A minibinder against an RNase H domain-containing protein

The surface covered by this binder consisted of an exposed β-strand edge and the helices and loops beside it, on an RNase H domain-containing protein from Araneoidea. All structures and outcomes described here were computed predictions, and none was checked by experiment.

Target sequence: MLNILYPDPEWLRILTDRSLLSKAGAGVFSEIFSFYVPVGRGTAFDGEIAAIRTALYQLQCHLEKFTRVVILCDSRAALLAIVSNNNPKTQDILDCRYHPENLASLEKTIVLQWVSAPCGVPGNEKADFLAKMGALITQKNISSYTLSLYQKFHQKIN

Starting binder, 64 residues: MLITKAELERLLRKADGGSLVIRPSGNSSSDLAIFFTRNGDIYEIPFPFDDDFDDDSLFRVVEV

Backbone model:
Amino acid sequence: MLNILYPDPEWLRILTDRSLLSKAGAGVFSEIFSFYVPVGRGTAFDGEIAAIRTALYQLQCHLEKFTRVVILCDSRAALLAIVSNNNPKTQDILDCRYHPENLASLEKTIVLQWVSAPCGVPGNEKADFLAKMGALITQKNISSYTLSLYQKFHQKIN
Amino acid sequence: MLITKAELERLLRKADGGSLVIRPSGNSSSDLAIFFTRNGDIYEIPFPFDDDFDDDSLFRVVEV
């Protein structure tokens, strides 16, 4: 499904995930790097922001390996916080706004793609070893209706 | 159509999917767009992604 919208090898795909047990944590997985991020005191939202920030920061260390990147996250709240200019809450959110602008100035294309309830996304298991139960809420296939919307969206951004 | 910041945030909270796209433009700047879907429609909000927005800022929404 995502291979249709962001096909290899043109798009670097980065999967993010978060976990909230007694403490918050984040996972980042891609072909070119993988990270665990202990977030400690915080919410699942703080974990997702930390994952996105970490991915964006590490991309600047690998500029020769991609031109287009999509970062997949399953938190609408995280995406809204990054795009909203209402009283930025943390340095992590500020970094999530600054890094894409810097990468774009270096001729990179960055997409933060919200996906609801990722079910069996390839490579997700590696990102999820510490960040787990939240990513496995419901097993769903993307419907033809949803695929049509993604195809229309993909045409718009390319 | 033009909407306020509060209306934009309300629309984004009701969206069933979306993405933020940042890409190069000419003259060393970047193009920013938010795409979101709702009830089978796709919307685009082209705008600069900077820190100067206030409560009176207006955003252009284009149905795709």

At the start, the binder's second strand paired with that edge, Gly18, Leu20 and Ile22 making backbone hydrogen bonds with target Trp114, Leu112 and Ile110. Its first helix set Leu12 against target Leu80, and a loop brought Phe49 and Phe53 to target Arg97 and Asn85. Each variant was made from the best binder so far, the working design, and compared with it.

Weaker binding was computed for Ser19 to Thr with Val21 to Tyr. These strand residues had rested against target Gln113 and Val111. Both replacements added bulk and may have crowded the paired strands, but the variant could not be placed reliably on the target.

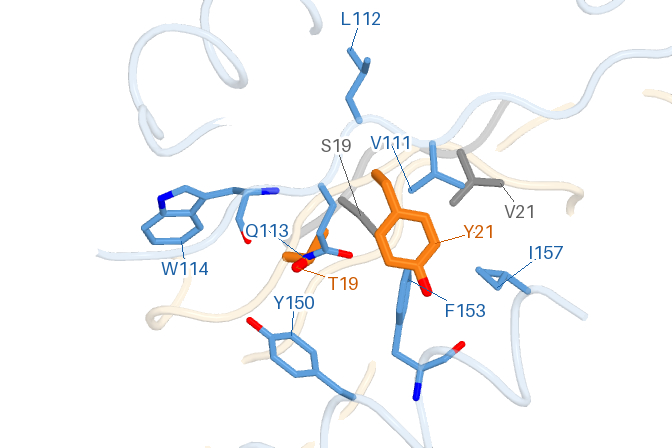
Ser19 to Thr and Val21 to Tyr, overlaid on the earlier pose near target Val111 and Gln113, with old side chains gray, new ones orange and target residues blue. These views use one predicted model apiece and draw its polar contacts as dashes; the text follows the consensus of the predictions, so the two can differ.

As for Phe35 to Glu with Phe49 to Tyr, the binder was predicted to bind worse. Phe49 had lain against target Arg97, while Phe35, in the third strand, had no lasting target contact. The new pose was uncertain; exchanging an aromatic ring for a charge may have unsettled the binder's own fold.

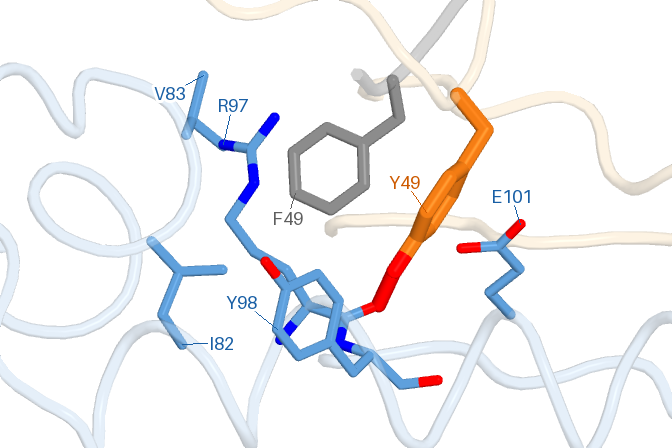
Phe49 to Tyr, with target Val83, Arg97 and Glu101.

The short version for Glu44 to Asp, Phe49 to Tyr and Phe53 to Leu was worse predicted binding. Glu44, in the fourth strand, had made no steady contact, but the two rings had met target Arg97 and Asn85. With no dependable pose, I could not assign the loss to any one change.

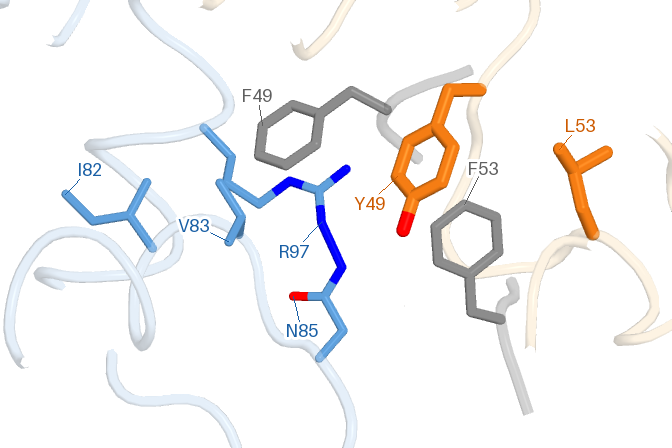
Phe49 to Tyr and Phe53 to Leu, with target Asn85 and Arg97.

My read of the prediction for Glu9 to Leu with Ala15 to Leu was a probable loss in affinity. Glu9, in the first helix, had no steady partner, and Ala15, in the following loop, only grazed target Arg76 and Trp114. The more hydrophobic variant had no clear placement, leaving the loss unexplained.

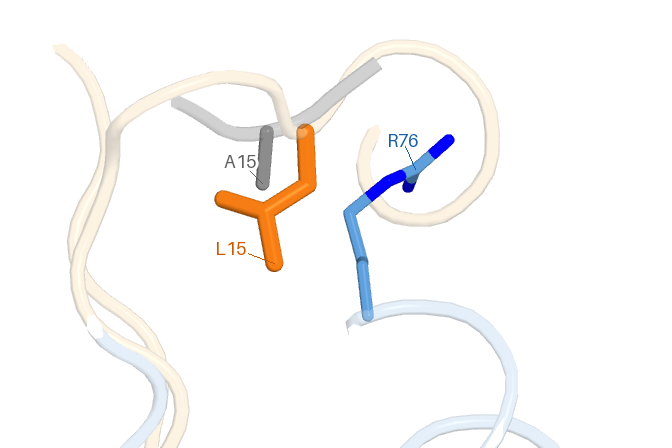
Ala15 to Leu, with target Arg76.

For Leu12 to Phe with Gly17 to Asp, computed binding was about unaltered. Leu12 had leaned on target Leu80, and Gly17 had brushed target Trp114. Phenylalanine might have served as a hydrophobic substitute, but the pose was too uncertain to tell, and the starting binder remained the working design.

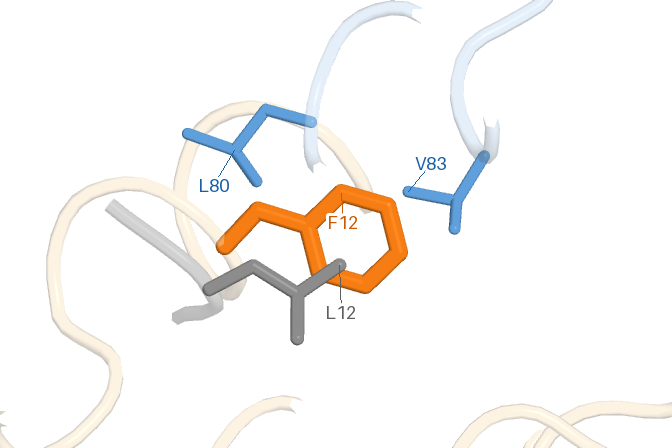
Leu12 to Phe, with target Leu80 and Val83.

With Glu9 to Ile, Leu12 to Gly and Val21 to Tyr, the modelled binder ended up binding worse. No reliable pose emerged. Glycine removed the side chain that had met target Leu80 and may have loosened the helix, while tyrosine again replaced a compact residue opposite target Val111.

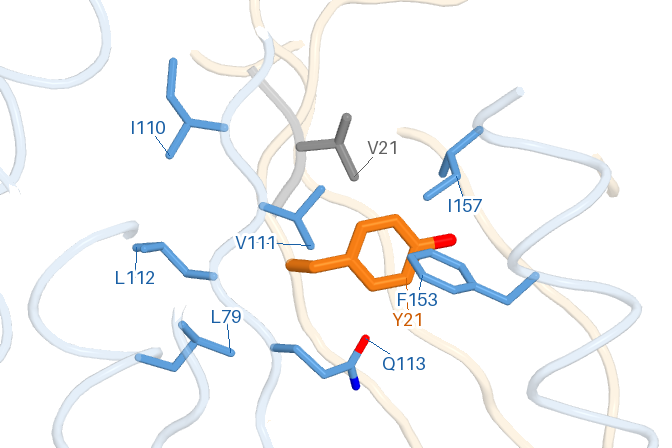
Val21 to Tyr, overlaid on the earlier pose near target Val111, Gln113 and Phe153.

In short, Ser30 to Ile, Phe49 to Tyr and Asp51 to Phe gave better predicted binding. In the third strand, Ile30 packed against target Glu101 and Ala104, which serine had hardly reached. Phe51 gave up the aspartate's backbone hydrogen bond to target Asn85 and took over the packing on target Arg97, leaving Tyr49 just touching target Glu101. Binder Lys5 and Glu9 also gained contacts with target Ser84. Nonpolar groups can lie along the carbon stems of charged side chains, which may explain the gain. All three changes entered the working design.

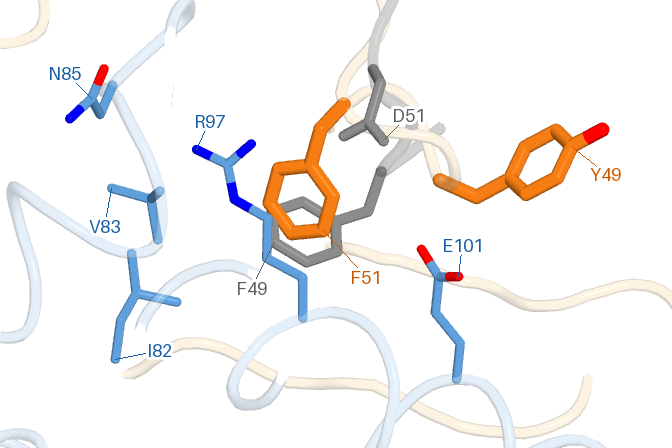
Asp51 to Phe and Phe49 to Tyr, with target Asn85, Arg97 and Glu101.

I read Pro24 to Ile with Phe51 to Ile as a large loss in predicted affinity. Pro24 had sat against target Glu107 and Phe51 against target Arg97, and the variant could not be positioned with confidence. Isoleucine offered neither proline's backbone restraint nor a flat ring to lay against arginine, and either could have mattered.

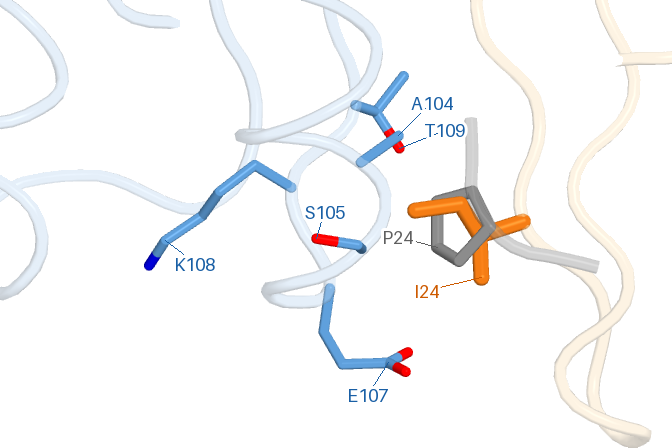
Pro24 to Ile, overlaid on the earlier pose near target Glu107 and Lys108.

Tighter binding was computed for Glu9 to Asp, Arg13 to Glu and Gly18 to Ile. Ile18 kept glycine's backbone bonds to target Gln113 and Trp114 and added packing against target Arg76, Leu79 and Trp114. Nearby, binder Asp16 paired its backbone with target Ser116, and Ser19 traded packing for a hydrogen bond to target Gln113. Asp9 lost contact with target Ser84, and Glu13 only skimmed target Arg76. Filling the space beside the strand seemed the likeliest benefit, though Ile18 was not tested alone. All three changes were carried forward.

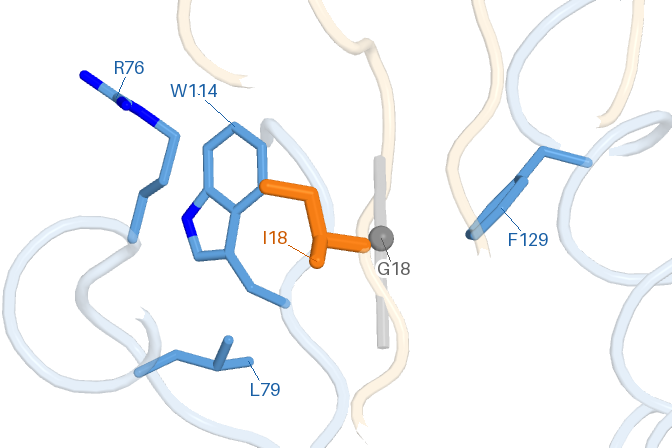
Gly18 to Ile, with the old binder overlaid on the new pose near target Arg76, Leu79 and Trp114.

As for Asp16 to Tyr, Ile42 to Gln and Phe53 to Leu, predicted binding ended up worse. Tyr16 lost the backbone pairing with target Ser116. Leu53 made a backbone hydrogen bond to target Asn85 but lacked the ring's packing on target Val83 and Ser84. Position 42 had no steady target contact either way, so the cost may have come from the other two sites.

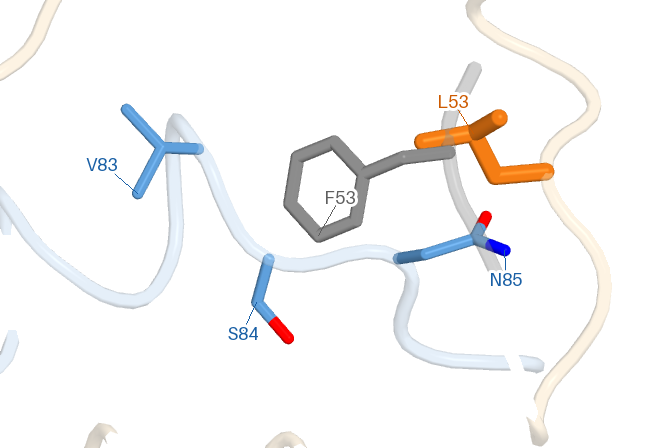
Phe53 to Leu, with target Val83, Ser84 and Asn85.

The short version for Ser19 to Val, Asp52 to Glu and Val64 to Gln was weaker expected binding. Val19 touched target Gln113 but had no hydroxyl to bond with it. The pose shifted, and binder Ile18 lost its backbone bond to the same glutamine. Positions 52 and 64 made little or no contact throughout, which pointed tentatively to the missing serine.

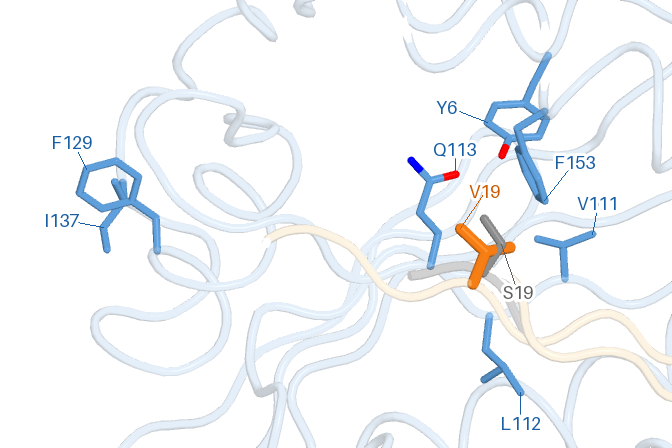
Ser19 to Val, with target Val111, Leu112 and Gln113.

My read on Asp16 to Val, Arg23 to Glu and Ile30 to Val was a drop in modelled affinity. In a shifted pose, Val16 kept its backbone pairing, and Glu23 gained a salt bridge to target Arg68 and hydrogen bonds to target Thr109 and Ser143. However, the shorter Val30 let go of target Glu101 and Ala104, Ile18 slipped off target Arg76, and binder Asp31 approached the like charge of target Glu101. Those costs apparently outweighed the new polar contacts.

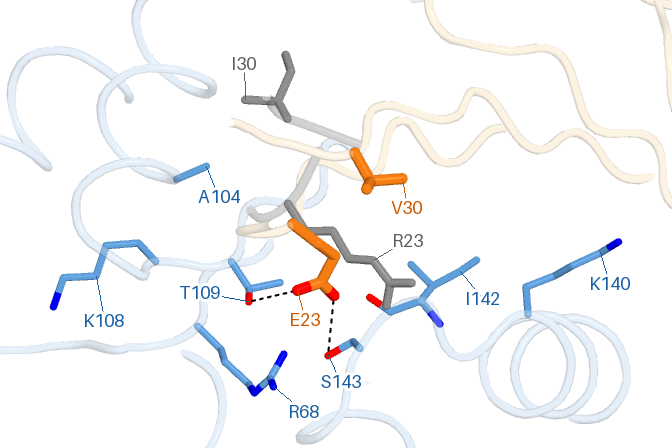
Arg23 to Glu and Ile30 to Val, with target Arg68, Ala104, Thr109 and Ser143.

Far weaker binding was computed for Ala15 to Gly, Leu20 to Thr and Asp52 to Glu. Ala15 and Asp52 had been marginal contacts, whereas Leu20 had nestled among target Leu79, Val83 and Leu112. A smaller, polar side chain in that hydrophobic cluster was my main suspect, although there was no trustworthy pose to confirm it.

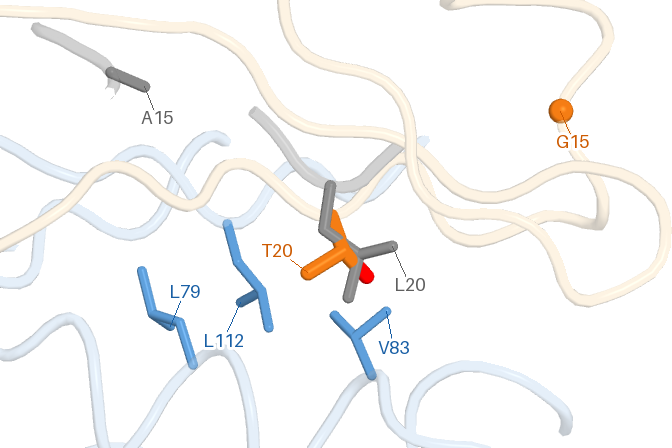
Leu20 to Thr and Ala15 to Gly, with target Leu79, Val83 and Leu112.

With Val21 to Ala and Pro24 to Ala, the binder was predicted to bind far worse. It took a different pose: position 21 moved from target Val111 to Gln113, while position 24 left target Glu107 and Lys108 for Pro100. Ala24 also paired with the backbone of target Ile110, originally the partner of binder Ile22. The old side chains may therefore have helped hold the strand in register.

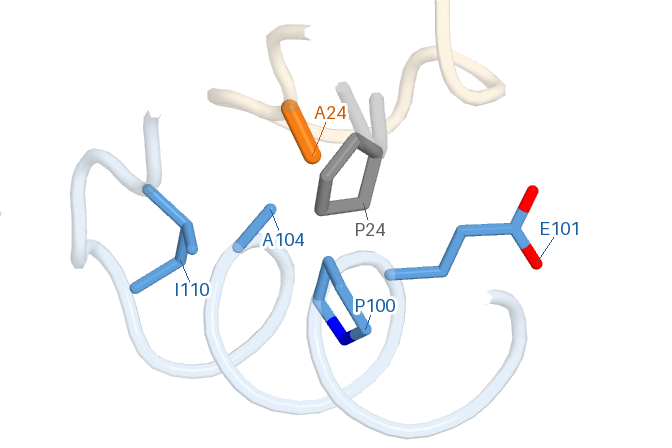
Pro24 to Ala, with target Pro100 and Ile110.

Put briefly, Glu13 to Tyr, Ile18 to Val and Ser19 to Gly gave worse predicted binding. Tyr13 made a backbone hydrogen bond to target Arg76. Val18 packed against target Leu79 and Leu80, but lost the packing on target Arg76 and Trp114, and neither it nor Gly19 bonded to target Gln113. Trimming these two strand residues probably cost more than the helix gained.

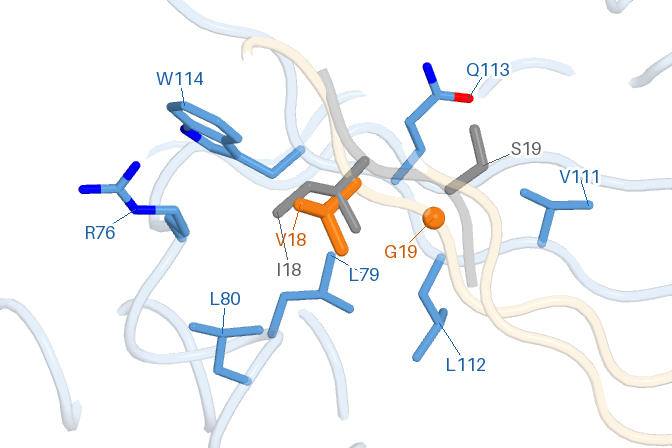
Ile18 to Val and Ser19 to Gly, with target Arg76, Leu79, Gln113 and Trp114.

I read Pro24 to Lys with Asp52 to Asn as making no real difference to predicted affinity. Lys24 formed a salt bridge with target Glu107 and a hydrogen bond to the backbone of target Ser105, while Asn52 stayed at the fringe of target Asn85. The pose shifted and proline's contact with target Lys108 disappeared, perhaps offsetting the new bonds. The working design stayed as it was.

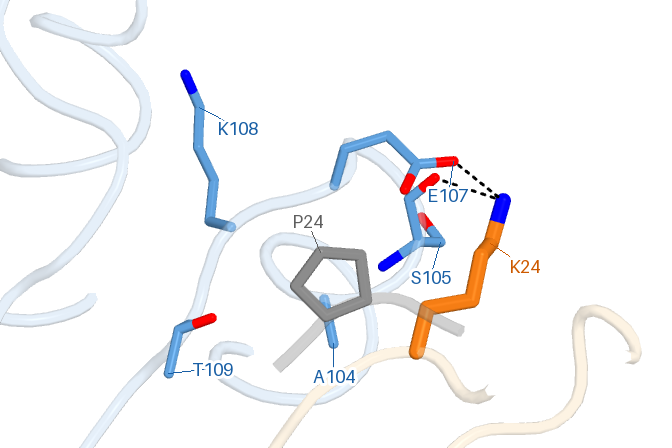
Pro24 to Lys, with target Ser105, Glu107 and Lys108.

For Ile18 to Gly, Ile30 to Ser and Glu44 to Arg, computed binding was much weaker. Gly18 retained the backbone bonds but lost all of isoleucine's packing, and Ser30 scarcely reached target Glu101 and Ala104. The hydrogen bonds from binder Asp16 and Ser19 went too, while position 44 still had no steady partner. This suggested that one or both isoleucines mattered greatly.

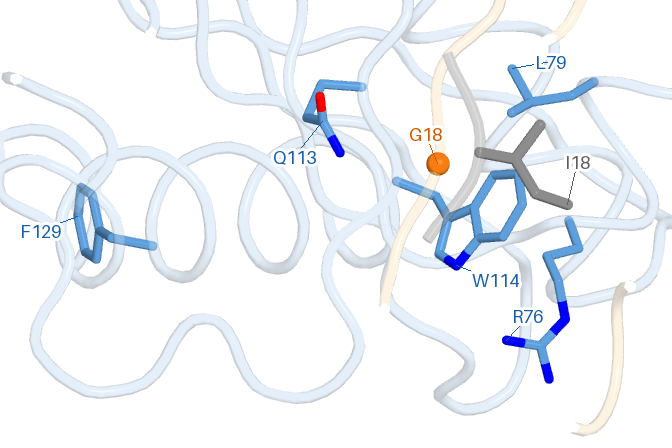
Ile18 to Gly, with target Arg76, Leu79, Gln113 and Trp114.

As for Gly17 to Arg with Pro24 to Lys, the modelled binder ended up binding better. Where glycine had only brushed target Trp114 and Val115, the long Arg17 reached target Met1. Lys24 again bonded to target Ser105 and Glu107. Binder Ala15, Ile30 and Tyr49 gained contacts with target Arg76, Ser105 and Glu101, respectively, although Asp16 lost its backbone pairing. Since Lys24 had been neutral alongside Asn52, the gain may have come from Arg17 or from the combination. Both changes were kept.

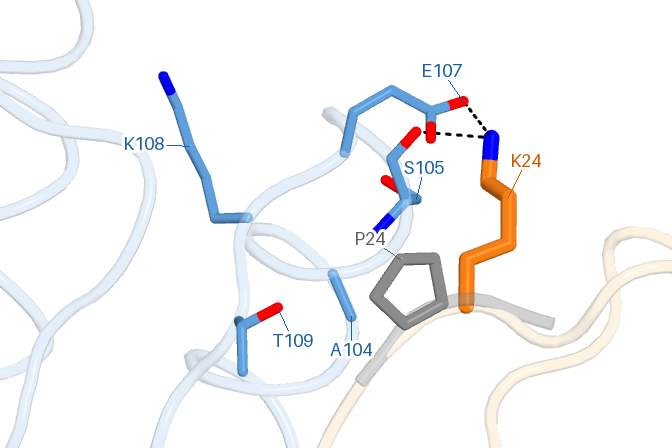
Pro24 to Lys, with target Ala104, Ser105 and Glu107.

That variant was the best overall, with a confidently modelled interface and far better predicted binding than the start. It carried Asp9, Glu13, Arg17, Ile18, Lys24, Ile30, Tyr49 and Phe51.

Final sequence: MLITKAELDRLLEKADRISLVIRKSGNSSIDLAIFFTRNGDIYEIPFPYDFDFDDDSLFRVVEV

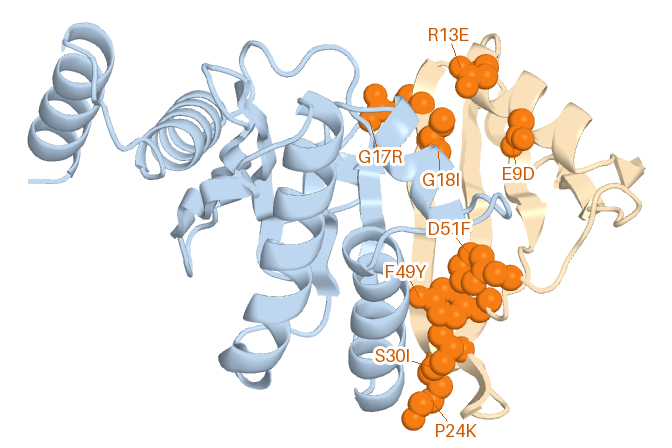
The final complex, with the target pale blue, the binder pale orange and side chains that differ from the start as orange spheres.

The predictions favored a binder strand paired with target Ile110, Leu112 and Trp114, with substantial hydrophobic side chains alongside: Ile18 against target Arg76 and Trp114, Leu20 among target Leu79, Val83 and Leu112, and Ile22 on target Pro100. Between these, they favored a small hydrogen-bonding Ser19 for target Gln113 and a compact Val21 for target Val111. Long, basic residues flanked this stretch in the best design, Arg17 at target Met1 and Lys24 at target Glu107. Beyond the strand, the preference was for Ile30 against target Glu101 and Ala104, and for aromatic residues at binder positions 51 and 53 near target Arg97, Val83 and Asn85.

Because the changes came in groups, the cautions remained inferences. The predictions argued against shrinking binder positions 18 or 30, making 20 polar, removing the hydroxyl at 19, or putting tyrosine or alanine at 21. They favored added polar contacts only in designs that also preserved the strand register and the hydrophobic packing around it.